# Reading a minibinder's interface with Blc

The target is the outer membrane lipoprotein Blc: MRRSSMLLLLTLAVHGSAGASDSRAALPRADTVDVPRFMGDWYVIAHIPTRPERSAYDAVESYALRPDGRIQTTFTFRKGSFQAPLKSMHPIGQVAKEGNGALWRMQFFWPFKAEYVIAWRDAAYTQTIVARSKRDYVWYMARTPQVSDADYQQAVERIAAMGYDVTQLRRVPQSAR

The starting binder has 77 residues in three helices and their loops: FNIYEMMMTVEIMMEQLARLGTPEAREAARALGPLLDRLDPSADANPYTEDYTDADMREFMRLLRRFERVMEAARRR

Modelled complex:
């Protein structure tokens, strides 16, 4: 009981903390995400990377629905070059009841879950931006390994508008054509 | 469960401890740093290591138990 009240107070304290005024602006979310339609392969076009993803080449996020409604994620990448061996991570995704399919939690080791927000996707489900409320990491992903310069620039502008420092964006080299 | 998933887990633990922010949480987060640095393949001069060692797992479990104690203490008055 009292822990729930303290969590509310901690939320207010974080909101009032100096230097993180960008945290007061809610992270945009896609209005809805049709989860079955979001499944399949996504090439990472650019990111502000997690530690394992630094220097990633050929990064691909693959999602599949499990019978229990959770998402089997397979994230593959090569470190440092196209010739490096393929590495992988296999977190389990959980779609939150709120958020209309756009709010997920990723579990790498039970019971720890990381926030995973589908902040934007196009109407055709060919491009998406996955983001976090902290503005620490972001992924711009597409169904194709390359995107047009115009699409790339628009994605950068969307990421900047979300409150990210886009000078930290790294384009992910993709060998597939 | 591999070295990259351990790295992600350590980062999530550090994030939760930072959110808690008590002196004990700050100390526990600091203790996780050396393990995270050792697991980072880009910082380690051993490019052929594909996974964590038994010593890494023992240290991870020790730090996880410390994390649990800090979180449990914060749940009390």
């Amino acid at each position: 009981m009292r822990r729930s009240s303290m969590l509310l107070l901690l939320t207010l304290a974080v909101h009032g903390s100096a230097g993180a005024s960008d945290s007061r602006a809610a992270l945009p979310r896609a209005d809805t995400v049709d989860v079955p339609r979001f499944m399949g392969d996504w090439y990472v076009i650019a990111h502000i990377p997690t530690r394992p993803e630094r220097s990633a080449y050929d990064a691909v996020e693959s999602y599949a629905l499990r019978p229990d409604g959770r998402i089997q994620t397979t994230f593959t990448f090569r470190k440092g070059s196209f010739q490096a061996p393929l590495k992988s991570m296999h977190p389990i995704g959980q779609v939150a009841k709120e958020g209309n399919g756009a709010l997920w939690r990723m579990q790498f080791f039970w019971p720890f879950k990381a926030e995973y927000v589908i902040a934007w996707r196009d109407a055709a489900y060919t491009q998406t931006i996955v983001a976090r409320s902290k503005r620490d990491y972001v992924w711009y992903m597409a169904r194709t390994p390359q995107v047009s310069d115009a699409d790339y620039q628009q994605a950068v502008e969307r990421i900047a508008a979300m409150g990210y420092d886009v000078t930290q964006l790294r384009r992910v080299p993709q060998s597939a054509r | 469960f591999n070295i990259y998933e351990m790295m992600m887990t350590v980062e999530i633990m550090m994030e939760q401890l930072a959110r808690l922010g008590t002196p004990e949480a700050r100390e526990a987060a600091r203790a996780l740093g050396p393990l995270l640095d050792r697991l980072d393949p880009s910082a380690d001069a051993n490019p052929y290591t594909e996974d964590y060692t038994d010593a890494d797992m023992r240290e991870f479990m020790r730090l996880l138990r410390r994390f649990e104690r800090v979180m449990e203490a914060a749940r009390r008055r």

The site on Blc combines a hydrophobic surface (Pro52, Phe77, Met89, Phe108, Phe109, Phe112) with basic residues (Arg51, Arg54, Lys79, Lys87, Arg132, Lys134). The binder's first helix makes most of the contacts, while its second faces target Arg51 and its third meets target Phe109 and Phe112.

All structures and binding changes here are computed predictions, not laboratory measurements. Each trial modifies the baseline, the best design so far. Swapped residues belong to the binder, and the partners they touch belong to Blc.

## Trial 1: Ile12Thr, Gly21Arg, Glu50Gln

Ile12, in the first helix, rests against Phe112 and Ala114. In the loops, Glu50 grazes Lys87 and Gly21 has no lasting partner. Can you tell me whether these swaps improve affinity?

Result: No, predicted affinity drops sharply. Thr12 keeps Phe112 but loses Ala114. Reduced hydrophobic packing may contribute, though no swap is tested alone.

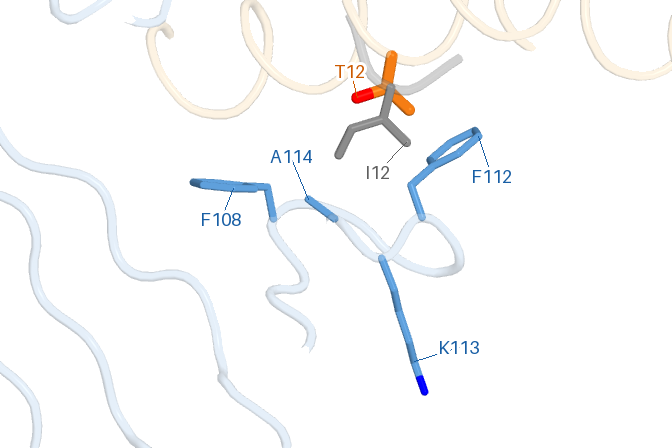
Ile12Thr near target Phe112 and Ala114, with the old side chain gray, the new one orange and target residues blue. These views use one predicted model apiece and draw its polar contacts as dashes; a bond that most other predictions lack is treated as absent in the text.

## Trial 2: Glu5Gln, Met8Val, Arg75Ser

On the first helix, Glu5 touches Met89 and hydrogen-bonds to the His90 backbone, while Met8 spans Thr50, Pro52 and Phe108. Arg75 lies outside the interface. Do these swaps leave affinity intact?

Result: No, modelled affinity drops. Gln5 adds a hydrogen bond to the Phe108 backbone, but Val8 loses Thr50. Valine may be too short to replace methionine here.

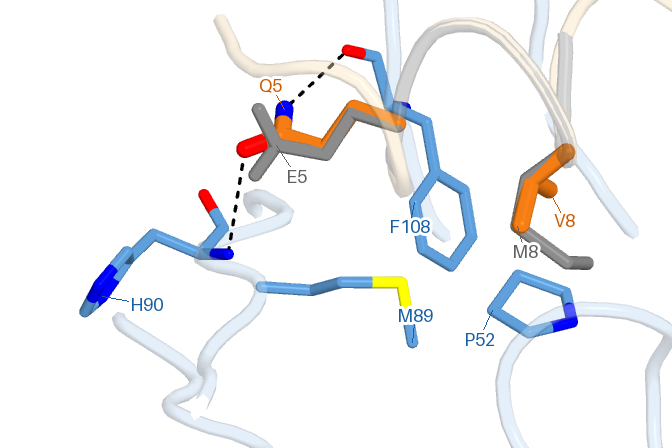
Glu5Gln and Met8Val near target Pro52, His90 and Phe108, with the old binder overlaid on the new pose.

## Trial 3: Met7Arg, Leu36Met, Asp40Leu, Arg77Met

Met7 lies against Pro52. Leu36 and Asp40, in the second helix, meet Arg51, the aspartate through a salt bridge; Arg77 has no partner. Tell me, is binding better or worse?

Result: Far worse in the prediction, and no reliable pose emerges. Removing an acid and adding an arginine near target Arg51 plausibly spoils the charge match.

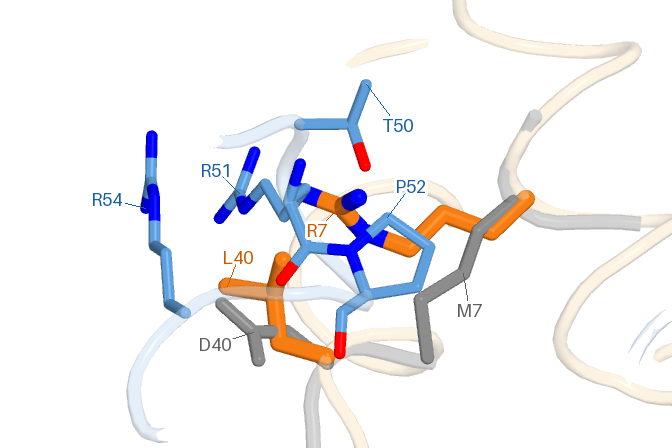
Asp40Leu and Met7Arg, placed on the earlier pose, near target Arg51 and Pro52.

## Trial 4: Phe1Tyr, Met7Val, Glu11Arg, Leu64Val

Phe1, Met7 and Leu64 touch Phe109, Pro52 and Phe112 respectively, and Glu11 hydrogen-bonds to Tyr137. Is binding enhanced in this variant?

Result: No, predicted binding is greatly diminished. The pose is too uncertain to read, although smaller hydrophobic groups and a charge reversal facing a basic site could both hurt.

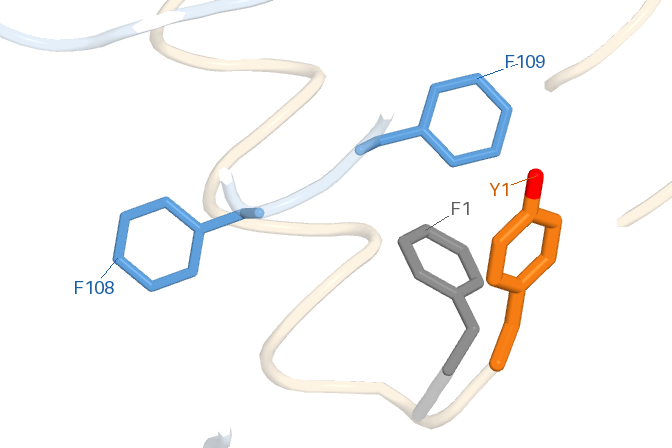
Phe1Tyr, placed on the earlier pose, beside target Phe108 and Phe109.

## Trial 5: Glu15Trp, Phe67Trp, Arg75Asp

Glu15, in the first helix, forms salt bridges with Arg132 and Lys134. In the third, Phe67 meets Phe112 and Arg75 is free. Would you say affinity improves?

Result: No, computed affinity falls. The pose shifts, with Trp15 against Lys134 and Trp67 against Phe112. Tryptophan cannot replace the salt bridges, which may explain the cost.

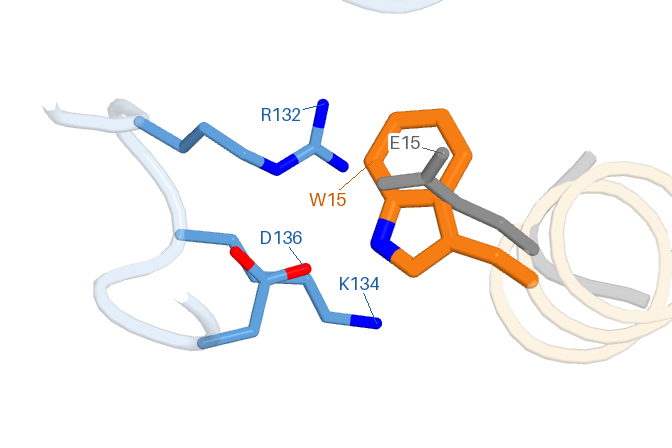
Glu15Trp beside target Arg132, Lys134 and Asp136.

## Trial 6: Glu5Asp, Glu15Leu, Leu36Glu, Leu64Tyr

Glu5 contacts Met89 and His90, Glu15 pairs with Arg132 and Lys134, Leu36 meets Arg51, and Leu64 meets Phe112. Does affinity survive these swaps?

Result: No, predicted affinity falls steeply. Glu36 gains a salt bridge to Arg51, but Leu15 can form none, and the binder shifts, taking its Tyr4 and Met8 off target Pro52. The losses seem to outweigh the gains.

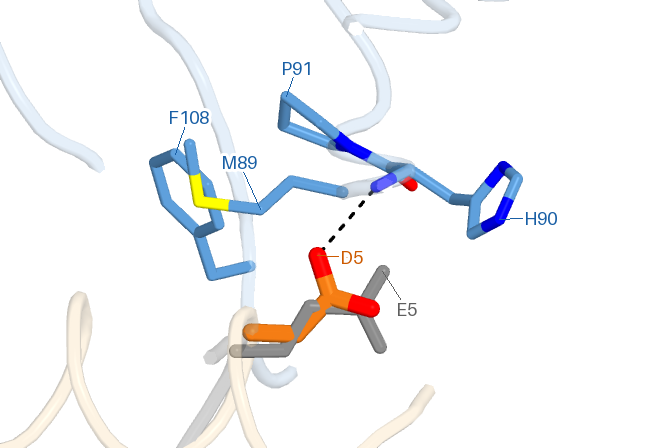
Glu5Asp beside target Met89, His90 and Phe108.

## Trial 7: Phe1Met, Met61Gln, Phe67Tyr

The terminal Phe1 leans on Phe109. In the third helix, Phe67 touches Phe112 and Met61 has no partner. Do these swaps leave binding better or worse?

Result: Better, as modelled, and this becomes the baseline. Met1 and Tyr67 keep the same partners, while binder Glu11 gains a salt bridge to target Arg51 and binder Ile12 reaches target Lys113. The first helix may be better seated.

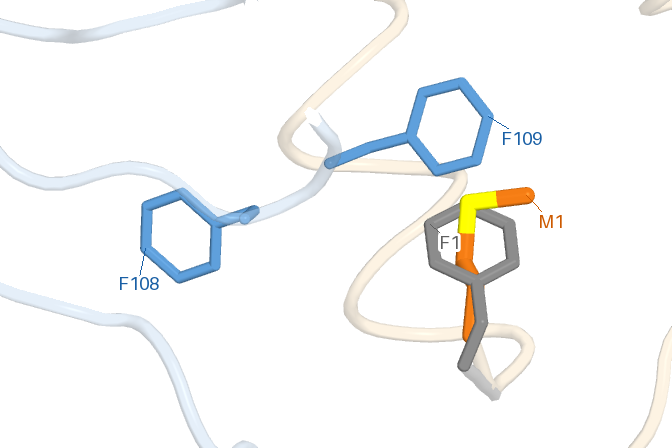
Phe1Met beside target Phe108 and Phe109.

## Trial 8: Tyr48Asp, Glu50Gln, Tyr52Phe, Val70Ala

In the loop after the second helix, Tyr48 rests on Pro85 and Glu50 brushes Lys87. Tyr52 and Val70 make no lasting contact. Is binding enhanced?

Result: Yes, predicted binding is enhanced, and all four swaps carry forward. In a shifted pose, Gln50 lies along Lys87 and hydrogen-bonds to the Ser88 backbone. Binder Asp44 and Thr49 also engage target Lys79 and Lys87 respectively, suggesting a useful polar foothold.

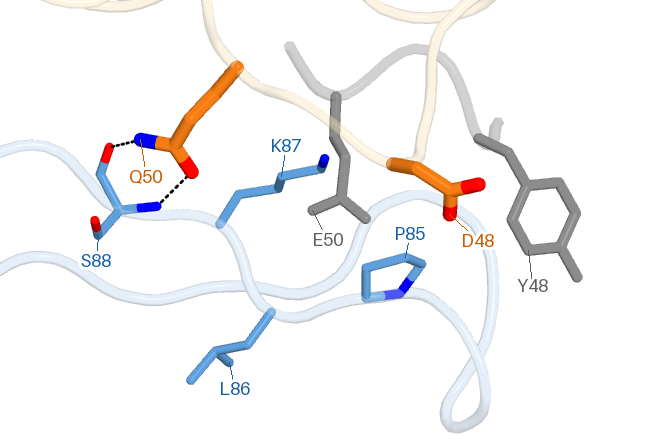
Glu50Gln and Tyr48Asp beside target Pro85, Lys87 and Ser88.

## Trial 9: Met8Thr, Gln16Met, Asn46Asp, Ala74Ile

Met8 covers Thr50, Pro52 and Phe108. Gln16 skims Phe112 and Lys113, Asn46 skims Lys87, and Ala74 is free. Could you tell me whether affinity improves?

Result: No, computed affinity drops heavily. Thr8 retains only Phe108, and binder Glu11 loses target Arg51 and Tyr137. As with valine, a short branched side chain probably underfills this spot.

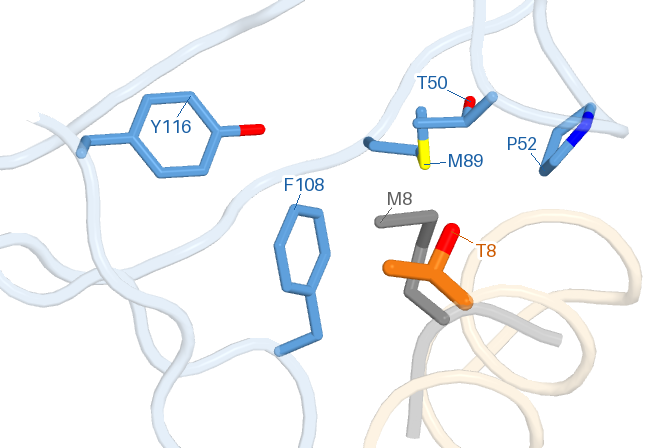
Met8Thr among target Thr50, Pro52 and Phe108.

## Trial 10: Ile12Thr, Met13Ile, Gln16Met, Phe60Tyr

Ile12 contacts Phe112, Lys113 and Ala114. Met13 and, faintly, Gln16 also meet Phe112, while Phe60 meets Phe109. Is affinity left intact?

Result: No, predicted affinity is much lower. Thr12 only grazes its partners, and salt bridges to target Lys79 and Lys134 disappear. Looser packing may matter, but the blame cannot be assigned to one swap.

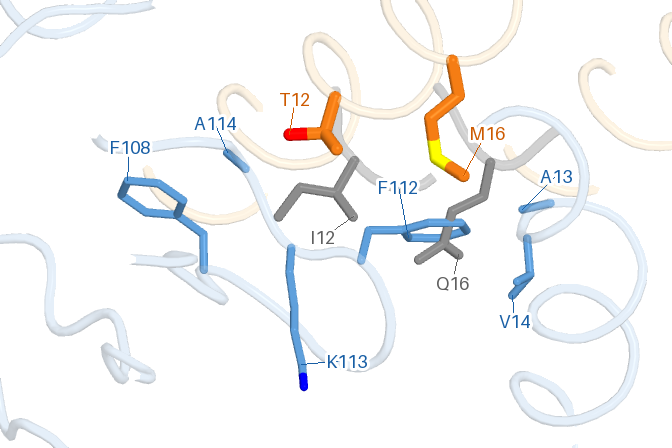
Ile12Thr and Gln16Met near target Ala13, Phe112, Lys113 and Ala114.

## Trial 11: Asn2His, Met7Ser, Gln16His, Phe60Tyr

Asn2 hydrogen-bonds to the Ser88 backbone, Met7 touches Pro52, Gln16 brushes Phe112 and Lys113, and Phe60 touches Phe109. Tell me whether binding ends up better or worse.

Result: Much worse, by prediction. Tyr60 gains a hydrogen bond to the Trp110 backbone, but the pose shifts, His2 lacks asparagine's bond and Ser7 loses Pro52. The binder's amino-terminal end is probably less well anchored.

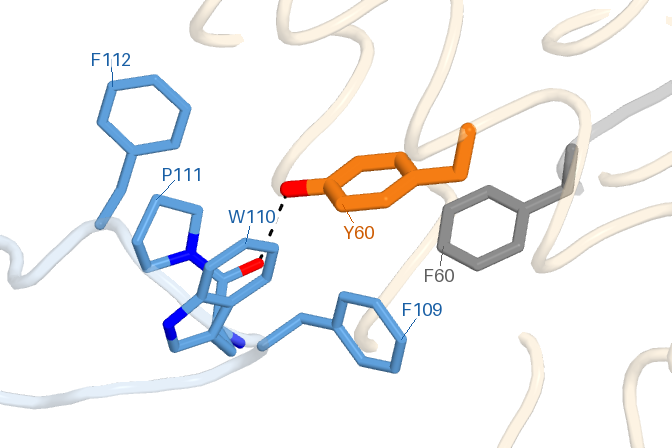
Phe60Tyr beside target Phe109 and Trp110.

## Trial 12: Ala18Gly, Thr49Ser, Met71Val

Loop residue Thr49 has a backbone hydrogen bond with Lys87, while the helical Ala18 and Met71 have no stable partners. Does this variant enhance binding?

Result: No, modelled binding is essentially unaltered, and the baseline stays. Ser49 keeps the bond, which presumably has little need of threonine's methyl group.

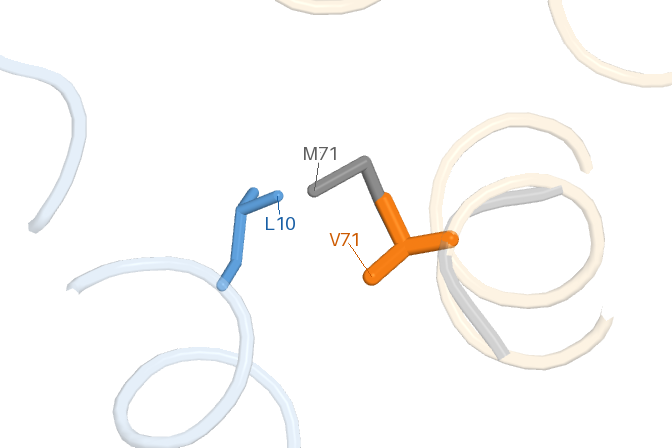
Met71Val and target Leu10, with the old binder overlaid on the new pose.

## Trial 13: Met1Leu, Gln16Phe, Gln50Tyr

Met1 touches Phe109, Gln16 skims Phe112 and Lys113, and Gln50 holds Lys87 and Ser88. Would you expect affinity to improve?

Result: No, predicted affinity drops sharply. Leu1 keeps Phe109 and Phe16 finds target Gly16, but Tyr50 disengages, and the shifted pose loses salt bridges to target Lys79. The polar foothold seems to be weakened.

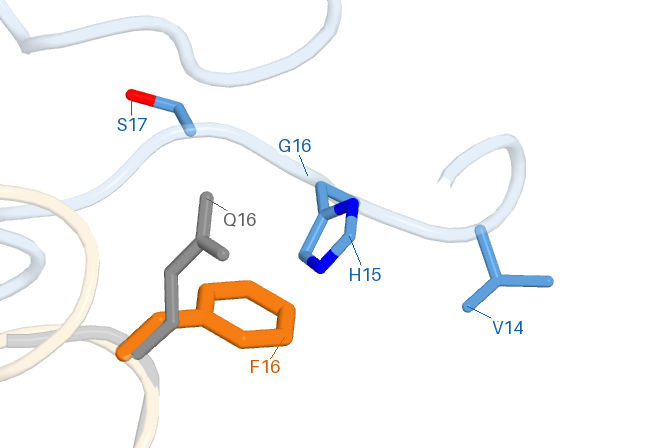
Gln16Phe near target His15 and Gly16, with the old binder overlaid on the new pose.

## Trial 14: Tyr4Ser, Asp48Thr, Phe60Leu

Tyr4, in the first helix, nestles among Pro52, Phe77, Lys79, Lys87 and Met89. Asp48 grazes Pro85 and Lys87, and Phe60 meets Phe109. Does affinity hold?

Result: No, computed affinity falls a long way. Ser4 keeps only Met89 and Leu60 loses contact, suggesting that the aromatic rings fill space these smaller groups cannot.

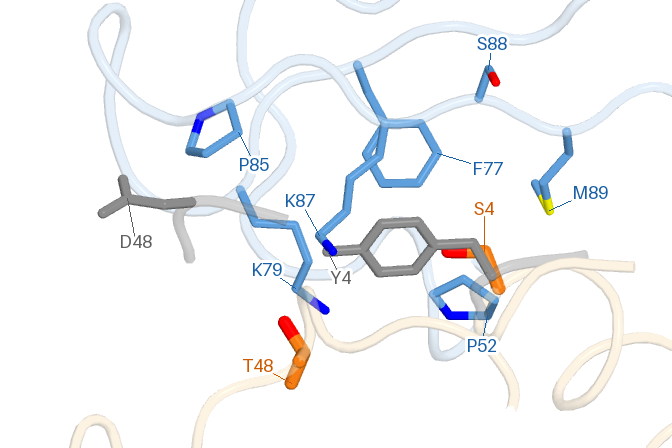
Tyr4Ser and Asp48Thr near target Pro52, Phe77, Lys87 and Met89.

## Trial 15: Glu11Asp, Gly33Lys, Pro41Arg, Ser42His

Glu11 pairs with Arg51 and hydrogen-bonds to Tyr137. The other three, in the second helix, have no regular partners. Is binding left better or worse?

Result: Better, as predicted, making this the baseline. Asp11 keeps only Tyr137, while binder Met7 and Asp40 settle against target Arg51 and binder Met8 reaches target Met89. That packing may offset lost salt bridges and the like charge Lys33 brings near Arg51.

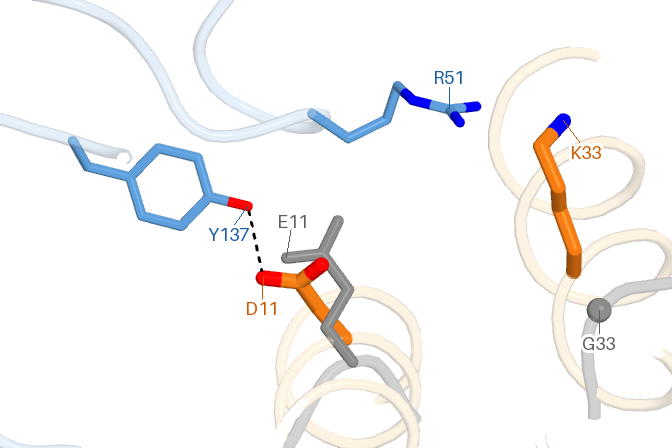
Glu11Asp and Gly33Lys near target Arg51 and Tyr137.

## Trial 16: Asn2Glu, Asp11Gly, Ile12Tyr

Asn2 and Asp11 hydrogen-bond to Ser88 and Tyr137 respectively, and Ile12 sits against Phe112, Lys113 and Ala114. Is binding enhanced by these swaps?

Result: No, modelled binding is severely diminished. Tyr12 packs widely and hydrogen-bonds to Tyr116, but the pose moves and both earlier bonds vanish. The bulky ring may displace the helix.

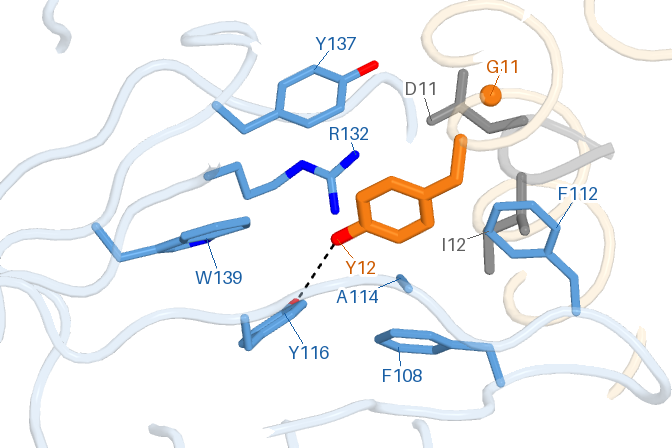
Ile12Tyr and Asp11Gly near target Phe112, Tyr116 and Tyr137.

## Trial 17: Ile12Thr, Asp37Asn, Arg38Glu, Tyr67Phe

Ile12 contacts Phe112 through Ala114, Asp37 forms a salt bridge with Arg51, Tyr67 meets Phe112, and Arg38 is free. Can you say whether affinity improves?

Result: No, predicted affinity is about steady, so the baseline stands. Asn37 hydrogen-bonds to Arg51 and Phe67 keeps Phe112. Thr12 holds both Phe112 and Ala114 this time, so tolerance of threonine apparently depends on its surroundings.

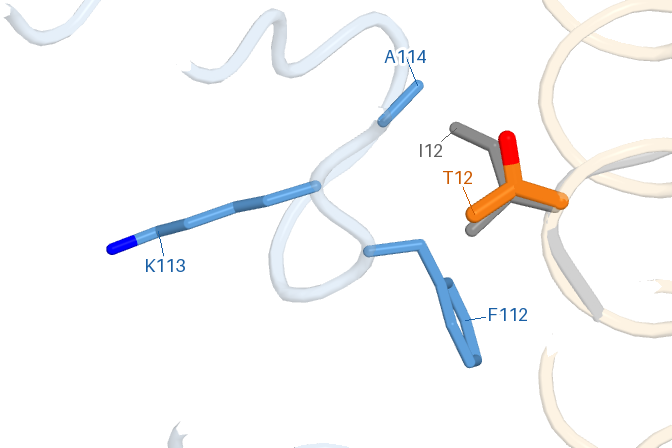
Ile12Thr near target Phe112, Lys113 and Ala114, with the old binder overlaid on the new pose.

## Trial 18: Tyr4Asn, Asp11Lys, Pro47Ser, Phe60Met

Tyr4 occupies the patch around Phe77, Asp11 bonds to Tyr137, Pro47 has a backbone hydrogen bond with Lys87, and Phe60 touches Phe109. Do these swaps preserve affinity?

Result: No, computed affinity drops greatly. Asn4 retains just Pro52 and Met89, and the other three hardly reach Blc. Lost aromatic packing and hydrogen bonds probably both contribute.

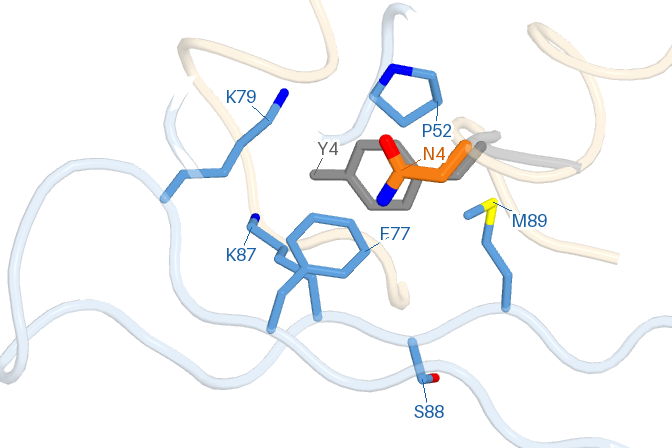
Tyr4Asn near target Pro52, Phe77 and Met89, with the old binder overlaid on the new pose.

## What Blc wants from a binder

The best design carries the swaps of trials 7, 8 and 15, and is predicted to bind far better than the start: MNIYEMMMTVDIMMEQLARLGTPEAREAARALKPLLDRLDRHADANPDTQDFTDADMREFQRLLRRYERAMEAARRR

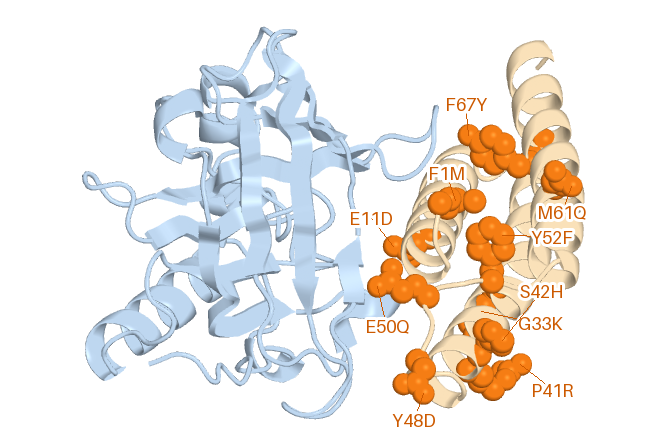
The final complex, with Blc pale blue, the binder pale orange and side chains that differ from the start as orange spheres.

Because the swaps come in groups, preferences at single positions are inferences. The predictions favor a first helix with an aromatic Tyr4 beside target Phe77, long Met7 and Met8 over target Pro52, and a compact Ile12 against target Phe112 and Ala114. From the third helix, binder Phe60, Leu64 and a ring at position 67 cover target Phe109 and Phe112.

Around this core, they favor acids at binder positions 11, 15, 40 and 44, facing target Tyr137 and the basic residues, with binder Asn2 and Gln50 hydrogen-bonding to the target's Ser88 backbone. They disfavor shrinking binder positions 4, 7 or 8, removing the ring at 60, putting tyrosine at 12 or 50, making 15 or 40 hydrophobic, and placing a positive charge at 7 or 11.